# Editing an antibody against a DUF4240 protein

The starting design is an antibody Fv modelled against a DUF4240 domain-containing protein from Thermoactinomycetaceae. Its heavy chain (HC) and light chain (LC) sit over a target loop and the strands and helices beside it.

Target: MLAEWLITEYEQNGHLAAEGEVYLPVSAIHEFVKDCVDLNIAIIGLDYVLKQDENFYIRLNSLDCSEILASFTDWNSLVEYCNHIVLSNIEGEQTSENMEYFIPIMIEEFNWRISHLL

Starting design: VH: QVQLVESGGGVVQPGRSLRLSCASSGFTFGSSTMHWVRQPPGKGLEWVAFINGASGRTYYSDSVKGRFTISRDNSKNTVYLQMNSLRAEDTALYYCARVSYDLGGTYTGTYWGQGTLVTVSS VL: EIVLTQSPSSLSASVQDRVTITCRASQVIDDYLAWFQQKPGKAPKLLIYAADNLQSGVPSRFRGSGSGTDFTLTISSLQPEDFATYYCQQYHIAPATFGGGTKVDIK

This is the structural model for those sequences.
């Protein structure tokens, strides 16, 4: 999957967790969103991760755009909308949360069209 | 208007299993977590488990870890609690709850169902 | 996980009394603390979120304060409908946790 490949391009600057998840640094969000737009990938969710004293903690607040996928009939419009929401959400969370990392949840056009038809 | 309706409670013997359901409606899009919280008769609230929305990450209290499984079916807007190896101390009123934020990260509320009673006795 | 310690566990008070309930977190949770009221046979009801924000429809006699680890719920003039059990809950990091509750009884 193209999304999985994209994540591997960020591993060096992120944190590779147990089970192979990559925590992406918040500082990379604009570059990451731009890459997703260029590759026609939608970010439909975010988990946030705090780092405290070398430990990692998942925030209870998260982003979940999955309910709006059915509202779109055009993939490019969905990508633009979801990825805009991602940037808005990160900006709102950043200073009050001491958030250092995020975990993106992504979908590609093929998967959206299958779920939309079902 | 957010509504949560729990079901699946009942009387069972120790060692048996039950599956609870929580059907939800009236949500606007945004971030949320779905929780199971239980309350033994005459006692306080005890958090049991939660599941993140899009990521599906799950977390459990130590008292239920390994015995209970929370899951979600987004196509049905339903959260489940599979309860295995039930014990007398699992007797409680089980609530589902939703903690919601808008897409800008602003808190929008906590919504509770009315609960479903689980009684574990011989 | 974050432990929330509420005190007192119970108290008796008269109508129009000022009531103060405390909640202490085992680590910093900024202002991600909520207060709930629960009456017998009912689901909990949200009173306060983000430590000091009054939920819509909740009377102004309820006030939340604090940040970091030490939080307080104050009822400035207790009314008959305020006899209930009160819980704090943190929603900062997983897993979510509740305080042990404070039962407010009529004296």
């Amino acid at each position: 999957m193209l999304a999985e490949w994209l994540i591997t391009e960020y591993e060096q600057n992120g944190h590779l967790a147990a089970e192979g998840e990559v925590y992406l640094p918040v500082s990379a969000i604009h570059e990451f969103v731009k890459d997703c737009v260029d590759l026609n990938i939608a970010i439909i969710g975010l988990d946030y991760v705090l780092k405290q004293d070398e430990n990692f903690y998942i925030r209870l607040n998260s982003l979940d755009c999955s309910e709006i996928l059915a509202s779109f009939t055009d993939w490019n419009s969905l990508v633009e909308y979801c990825n805009h929401i991602v940037l808005s959400n990160i900006e709102g969370e950043q200073t009050s949360e001491n958030m250092e990392y995020f975990i993106p949840i992504m979908i590609e056009e093929f998967n959206w069209r299958i779920s939309h038809l079902l | 208007q957010v509504q949560l309706v729990e079901s699946g409670g009942g009387v069972v013997q120790p060692g048996r299993s039950l599956r609870l359901s929580c059907a939800s409606s009236g949500f606007t899009f945004g971030s949320s977590t779905m929780h199971w919280v239980r309350q033994p008769p005459g006692k306080g609230l005890e958090w049991v488990a939660f599941i993140n929305g899009a990521s599906g990450r799950t977390y459990y209290s130590d008292s239920v870890k390994g015995r209970f499984t929370i899951s979600r079916d987004n196509s049905k807007n339903t959260v489940y609690l599979q309860m295995n190896s039930l014990r007398a101390e699992d007797t409680a009123l089980y609530y589902c709850a939703r903690v919601s934020y808008d897409l800008g990260g602003t808190y929008t509320g906590t919504y509770w169902g009315q609960g479903t009673l689980v009684t574990v006795s011989s | 996980e974050i432990v929330l310690t509420q005190s007192p566990s119970s108290l008796s008070a008269s109508v129009q009394d000022r009531v103060t309930i405390t909640c202490r977190a085992s680590q910093v949770i900024d202002d991600y603390l909520a207060w709930f009221q629960q009456k017998p046979g009912k689901a909990p009801k949200l009173l306060i979120y983000a430590a000091d924000n009054l939920q819509s429809g909740v009377p102004s006699r309820f006030r939340g304060s604090g940040s970091g680890t030490d939080f307080t719920l104050t009822i400035s003039s207790l009314q008959p409908e305020d006899f209930a059990t009160y819980y704090c809950q943190q929603y900062h990091i997983a897993p979510a946790t509740f305080g042990g509750g404070t039962k407010v009884d009529i004296k």

Numbering runs sequentially along each chain. Antibody residues carry an HC or LC label, and unlabelled residues belong to the target.

CDR-H2 covers a mixed patch, where HC Arg57 forms salt bridges with Glu21 and Asp47 while HC Ala54 and HC Ser55 lie against Ile105. CDR-L3 runs along Ile58, Arg59 and Leu60, pairing backbone to backbone. CDR-H1 and CDR-H3 reach the helical residues Ile68 and Ile85, respectively.

All structures and outcomes here come from computation, not experiment. Each mutant is compared with the parent sequence, meaning the best design so far, and its edits are kept only if it does better.

## HC Ser32→Ala + HC Leu103→Gly

Relative to the parent sequence, predicted binding deteriorates. HC Ser32 has no steady contact, while HC Leu103 rests against Ile85. Losing that hydrophobic contact could matter, but the mutant has no reliable pose and the edits cannot be separated.

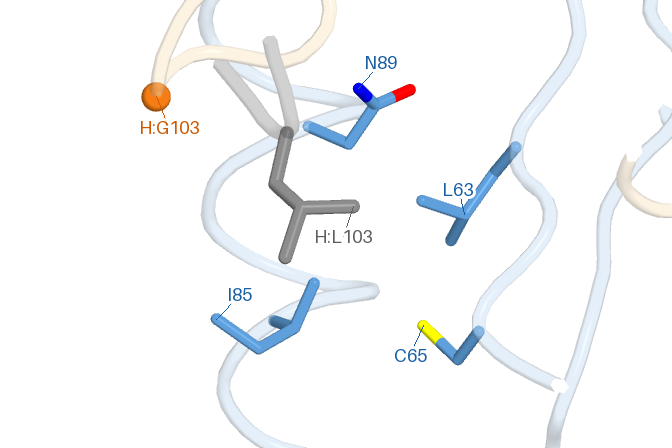
HC Leu103→Gly is overlaid on the parent's pose near target Ile85 and Asn89, with the old side chain gray, the new one orange and target residues blue. Throughout, dashed lines are the polar contacts of just the one model drawn; a bond that most other predictions lack is treated as absent in the text.

## HC Asp102→Gly

With HC Asp102→Gly, the modelled association seems to deteriorate, and the antibody's placement becomes uncertain. This CDR-H3 aspartate has no consistent contact with the target, so the interface offers no explanation.

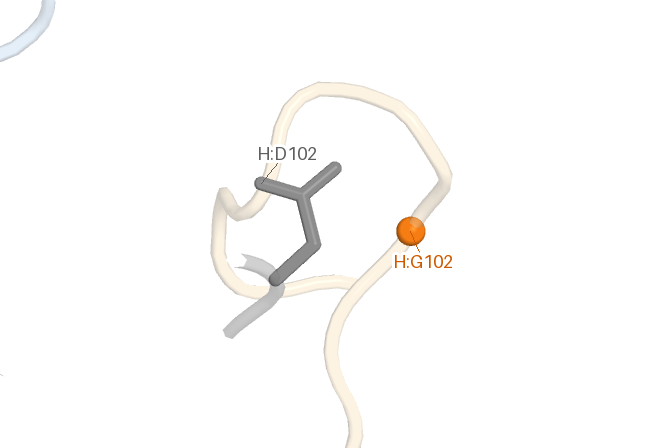
HC Asp102→Gly is overlaid on the parent's pose, with no target residue close enough to draw.

## HC Ala54→Tyr + HC Ser55→Asn

These edits make predicted binding far weaker. In the parent, HC Ala54 touches Asp64 and Ile105, with a backbone hydrogen bond to Asp64, and HC Ser55 hydrogen-bonds to Asp47. The mutant finds no dependable pose. The larger side chains may crowd this CDR-H2 turn, though either could be responsible.

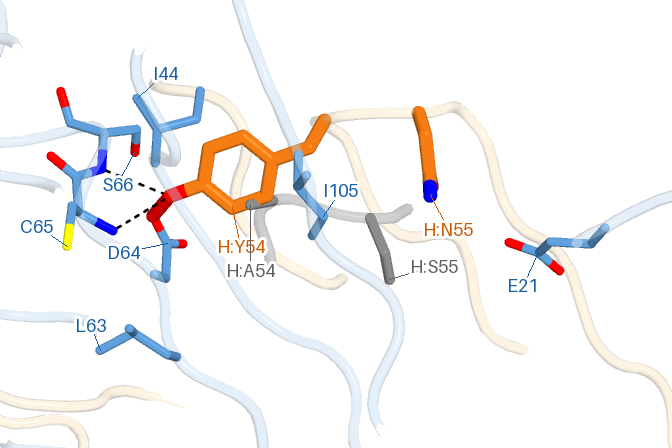
HC Ala54→Tyr + HC Ser55→Asn appear beside target Ile44, Asp64 and Ile105.

## HC Asp102→Ser

The HC Asp102→Ser mutant loses a great deal of predicted affinity, again without a trustworthy pose. Since both glycine and serine fall short, the aspartate may support the shape of CDR-H3 or supply a useful charge without touching the target.

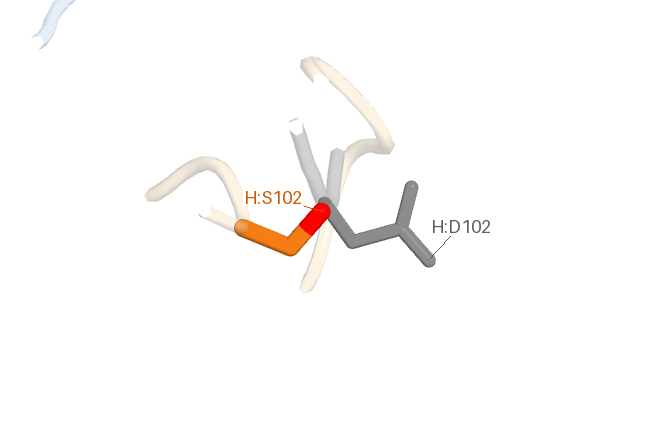
HC Asp102→Ser is shown with no target residue near enough to draw.

## HC Thr28→Asn + LC Ile93→Glu

Against the parent sequence, computed binding deteriorates sharply. HC Thr28 only grazes Glu67, whereas LC Ile93 lies against Tyr57 and Arg59. Putting a charge in place of that hydrophobic contact is a plausible cause, but the mutant's pose is unresolved and neither edit is tested alone.

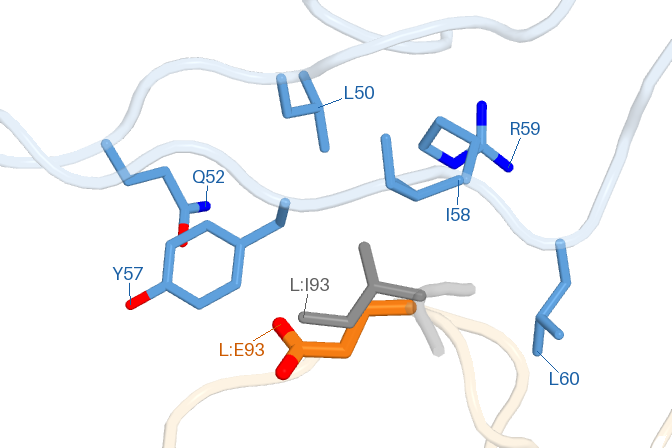
LC Ile93→Glu is overlaid on the parent's pose near target Leu50, Tyr57 and Arg59.

## LC His92→Leu

With LC His92→Leu, the modelled association seems to improve. Leucine gives up histidine's side-chain hydrogen bond to Arg59, but still packs against that residue and keeps the backbone bonds to Arg59 and Leu60. It also reaches Leu50, a hydrophobic contact that probably explains the gain. Elsewhere, HC Leu103 loses touch with Ile85. The edit joins the parent sequence.

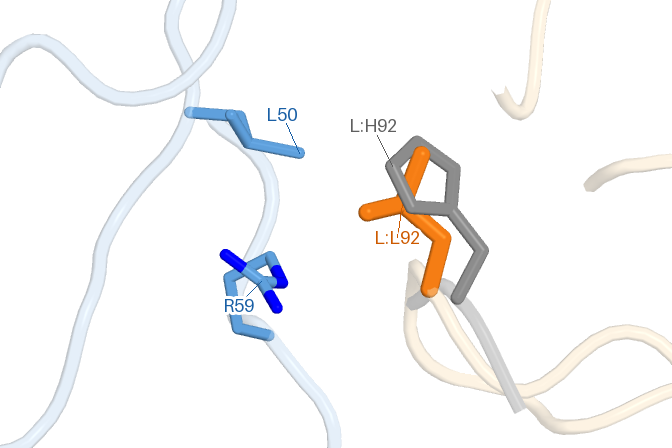
LC His92→Leu sits beside target Leu50 and Arg59.

## HC Ala54→Leu + LC Ala96→Gly

This pair makes predicted binding stronger. In the current parent, HC Ala54 contacts only Asp64. Leucine loses the backbone hydrogen bond there but spans Ile44, Asp64 and Ile105. LC Gly96 barely reaches Leu60, which the alanine packed against, and HC Asn52 loses a hydrogen bond to Ser62.

Covering the isoleucines looks like the benefit, although this mutant cannot apportion credit. Both edits are carried forward.

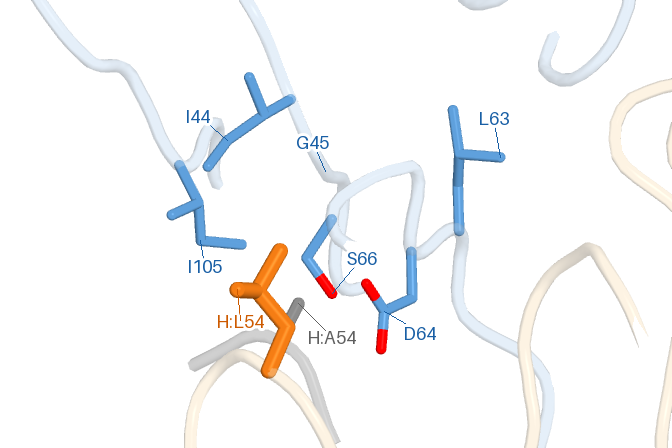
HC Ala54→Leu is shown among target Ile44, Asp64 and Ile105.

## HC Leu54→Met

The HC Leu54→Met mutant loses predicted affinity. Methionine touches the same residues as leucine and adds Ser66, and HC Asn52 regains its bond to Ser62. Those contacts do not explain the decline. Perhaps branched leucine fits the patch more snugly than a flexible methionine.

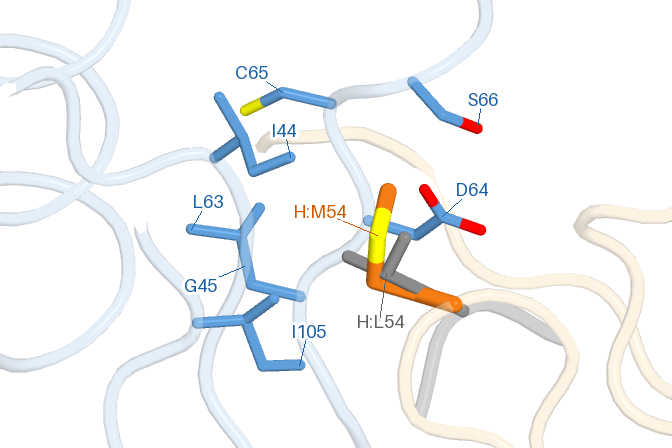
HC Leu54→Met lies near target Ile44, Asp64, Ser66 and Ile105.

## HC Gly30→Asn

Relative to the parent sequence, predicted binding is essentially unchanged. Glycine and asparagine both just brush Asp64, so this CDR-H1 position seems to accept the extra side chain without using it. Glycine stays.

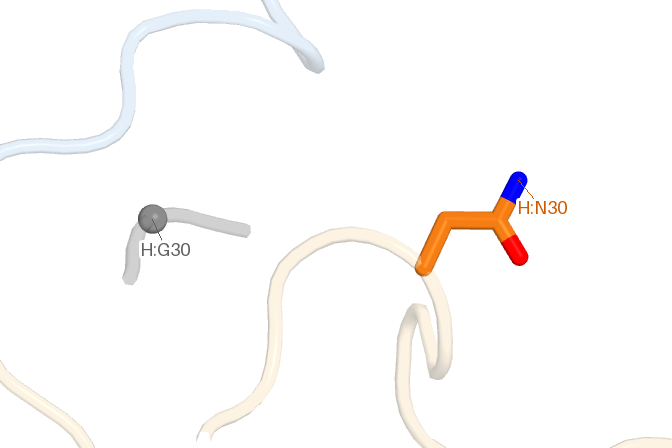
HC Gly30→Asn is shown with the old binder overlaid on the new pose and no target residue close enough to draw.

## LC Leu92→Trp

With LC Leu92→Trp, the modelled association seems to deteriorate. Tryptophan keeps the packing on Leu50 and Arg59 and the backbone bonds. However, LC Asp30 loses its hydrogen bonds to Ser96, while new contacts appear, including LC Tyr32 with Glu93 and HC Ser31 with Ser66. The bulky ring may shift the antibody into a poorer fit.

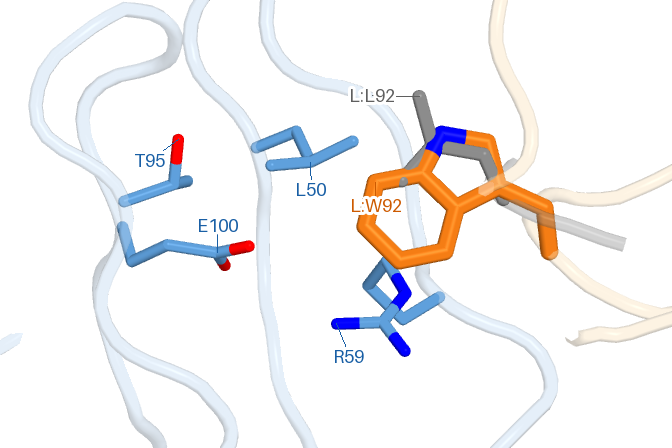
LC Leu92→Trp appears with target Leu50, Arg59, Thr95 and Glu100.

## HC Asn52→Arg + HC Gly53→Ala

Together, these edits make predicted binding stronger. HC Asn52 offers only a hydrogen bond to Asp47. Arginine turns that into a salt bridge and also hydrogen-bonds to Ser62 and the backbone of Arg59, Leu60 and Asn61. Its long, charged side chain suits a site where a carboxylate lies beside a loop's backbone carbonyls.

HC Ala53, like the glycine, scarcely touches Asp64, so arginine is the likelier contributor, though it is not tested alone. Elsewhere, HC Gly105 gains a backbone bond to Asn89, LC Tyr91 meets Leu60, and LC Ile93 leaves Ile58. Both edits enter the parent sequence.

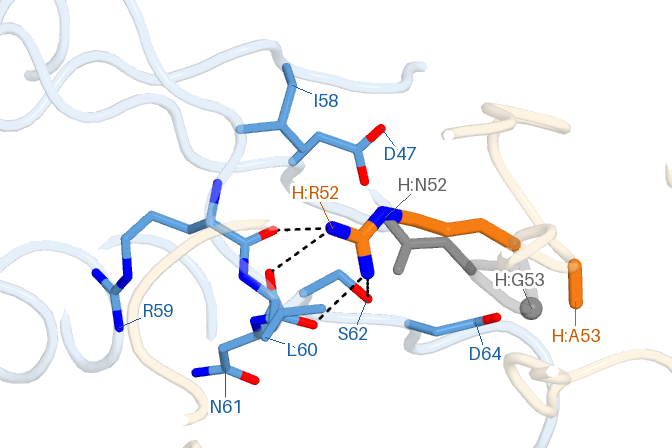
HC Asn52→Arg + HC Gly53→Ala are shown with target Asp47, the Ile58 to Ser62 stretch and Asp64.

## LC Leu92→Asn

The LC Leu92→Asn mutant loses predicted affinity. Asparagine keeps the backbone pairing with Leu60 but loses contact with Leu50 and Arg59. LC Asp30 also lets go of Ser96, and HC Tyr59 of Ile58. Taken with histidine and tryptophan, this suggests the site prefers a medium-sized hydrophobic side chain.

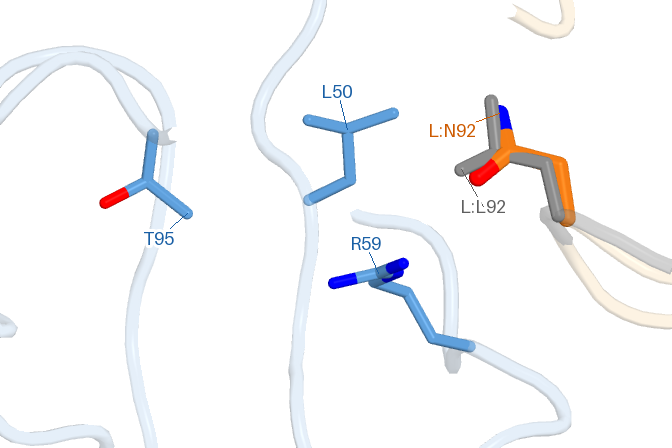
LC Leu92→Asn sits near target Leu50, Arg59 and Thr95.

## HC Gly105→Lys + LC Ala94→Trp

Compared with the parent sequence, computed binding deteriorates steeply. HC Lys105 loses the glycine's backbone bond to Asn89, while LC Trp94 keeps the alanine's backbone pairing with Ile58 and its contact with Leu60. Neighbours rearrange, with HC Arg52 and HC Tyr101 both releasing Asn61. Either large side chain could be disturbing a close fit.

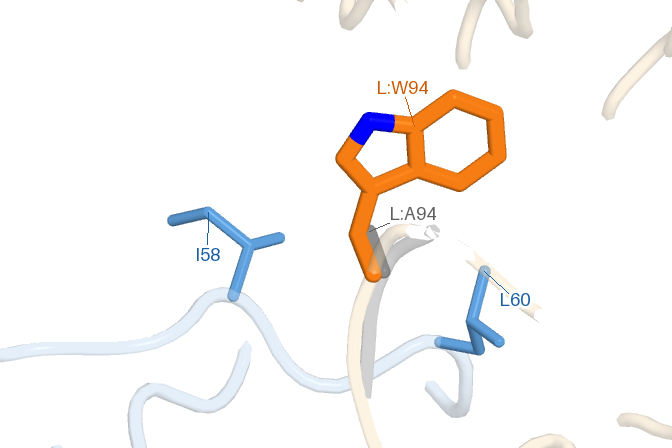
LC Ala94→Trp is shown against target Ile58 and Leu60.

## HC Tyr101→Leu + LC Tyr32→Lys

With these edits, the modelled association seems to deteriorate. HC Tyr101 packs against Asn61, which leucine hardly reaches. LC Tyr32 hydrogen-bonds to Arg59, whereas lysine brings a like charge close to it. The bonds from HC Arg52 to Asn61 and HC Gly105 to Asn89 also disappear. Lost packing and repulsion may both contribute.

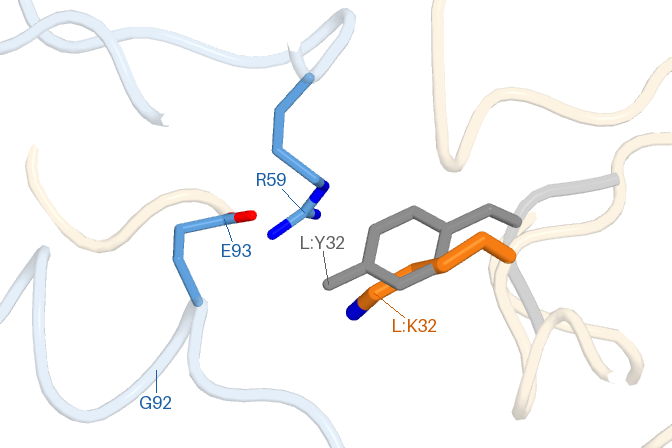
LC Tyr32→Lys appears near target Arg59, Gly92 and Glu93.

## HC Arg52→Glu + LC Gly96→Trp

This combination makes predicted binding much weaker, leaving no credible pose. Glutamate would face Asp47 with a like charge and could not donate arginine's hydrogen bonds to the loop. Tryptophan adds considerable bulk where LC Gly96 skims Leu60. Either might be enough to disrupt the interface.

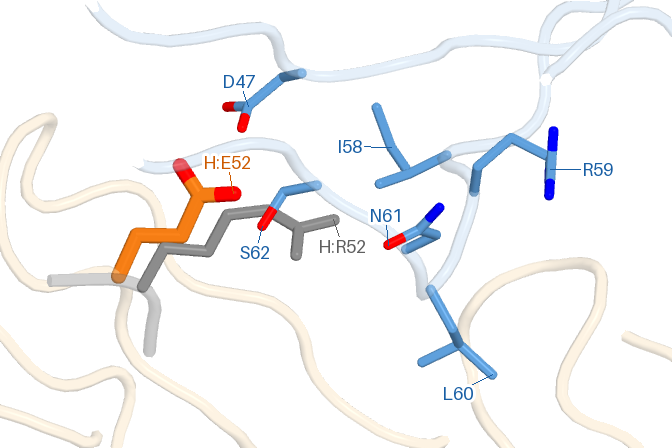
HC Arg52→Glu is overlaid on the parent's pose beside target Asp47 and the Ile58 to Ser62 stretch.

## HC Ala53→Gly + HC Leu54→Gly

The double-glycine mutant loses predicted affinity. HC position 53 remains marginal to Asp64 either way. HC Gly54 recovers a backbone bond to Asp64 but gives up leucine's packing there and on Ile44 and Ile105. That fits a need for hydrophobic cover, though a floppier loop could also contribute.

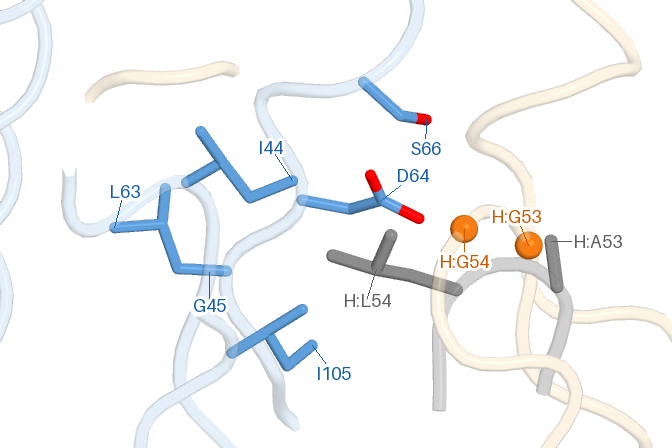
HC Ala53→Gly + HC Leu54→Gly are shown near target Ile44, Asp64 and Ile105.

## HC Tyr101→Trp

Relative to the parent sequence, predicted binding holds about level. Tryptophan lies against Asn61 as tyrosine does, suggesting that either aromatic ring can serve. Tyrosine is retained.

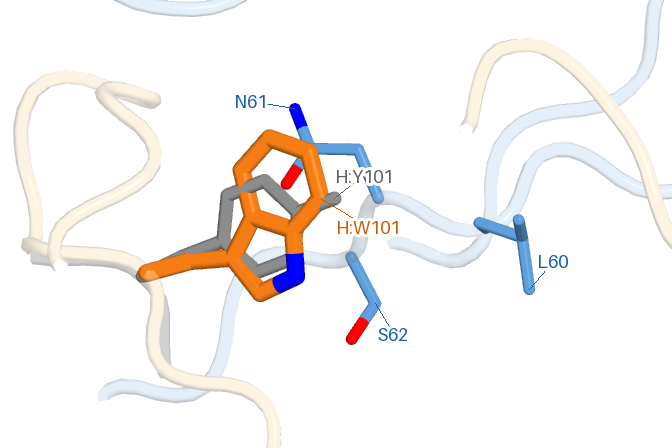
HC Tyr101→Trp is shown beside target Leu60, Asn61 and Ser62.

## The final design

The best design carries HC Asn52→Arg + HC Gly53→Ala + HC Ala54→Leu + LC His92→Leu + LC Ala96→Gly. It is predicted to bind far better than the starting design, with a confidently modelled interface.

Final design: VH: QVQLVESGGGVVQPGRSLRLSCASSGFTFGSSTMHWVRQPPGKGLEWVAFIRALSGRTYYSDSVKGRFTISRDNSKNTVYLQMNSLRAEDTALYYCARVSYDLGGTYTGTYWGQGTLVTVSS VL: EIVLTQSPSSLSASVQDRVTITCRASQVIDDYLAWFQQKPGKAPKLLIYAADNLQSGVPSRFRGSGSGTDFTLTISSLQPEDFATYYCQQYLIAPGTFGGGTKVDIK

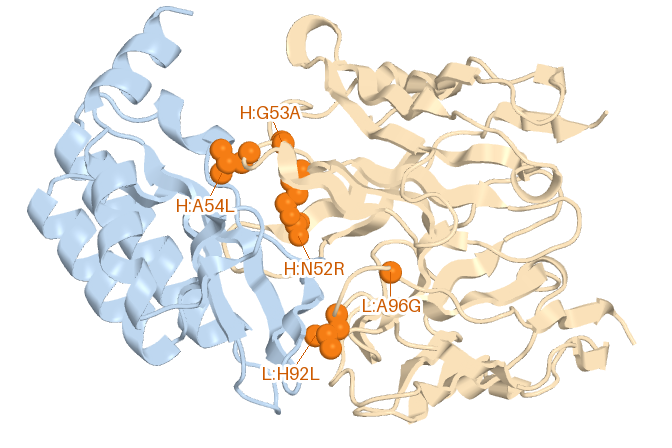
The final complex shows the target in pale blue and the antibody in pale orange, with side chains that differ from the start as orange spheres.

## What this target wants

The predictions favor an interface centred on Asp47 and the stretch from Ile58 to Ser62. HC Arg52 links the two, while HC Ser55 bonds to Asp47 and HC Arg57 pairs with both Asp47 and Glu21. LC positions 92 and 94 hold the same stretch through their backbones.

On either side, the models prefer leucine, at HC 54 over Ile44 and Ile105 and at LC 92 against Leu50 and Arg59. Methionine at the former, and tryptophan or asparagine at the latter, fare worse. Tyrosine or tryptophan suits HC 101 against Asn61, and HC Asp102 is worth keeping despite its lack of steady contacts.

More tentatively, because the evidence comes from paired edits, the predictions favor hydrophobic residues at LC 93 and HC 103 and small ones at LC 94, LC 96 and HC 105. They also argue against a negative charge facing Asp47 or a positive one facing Arg59.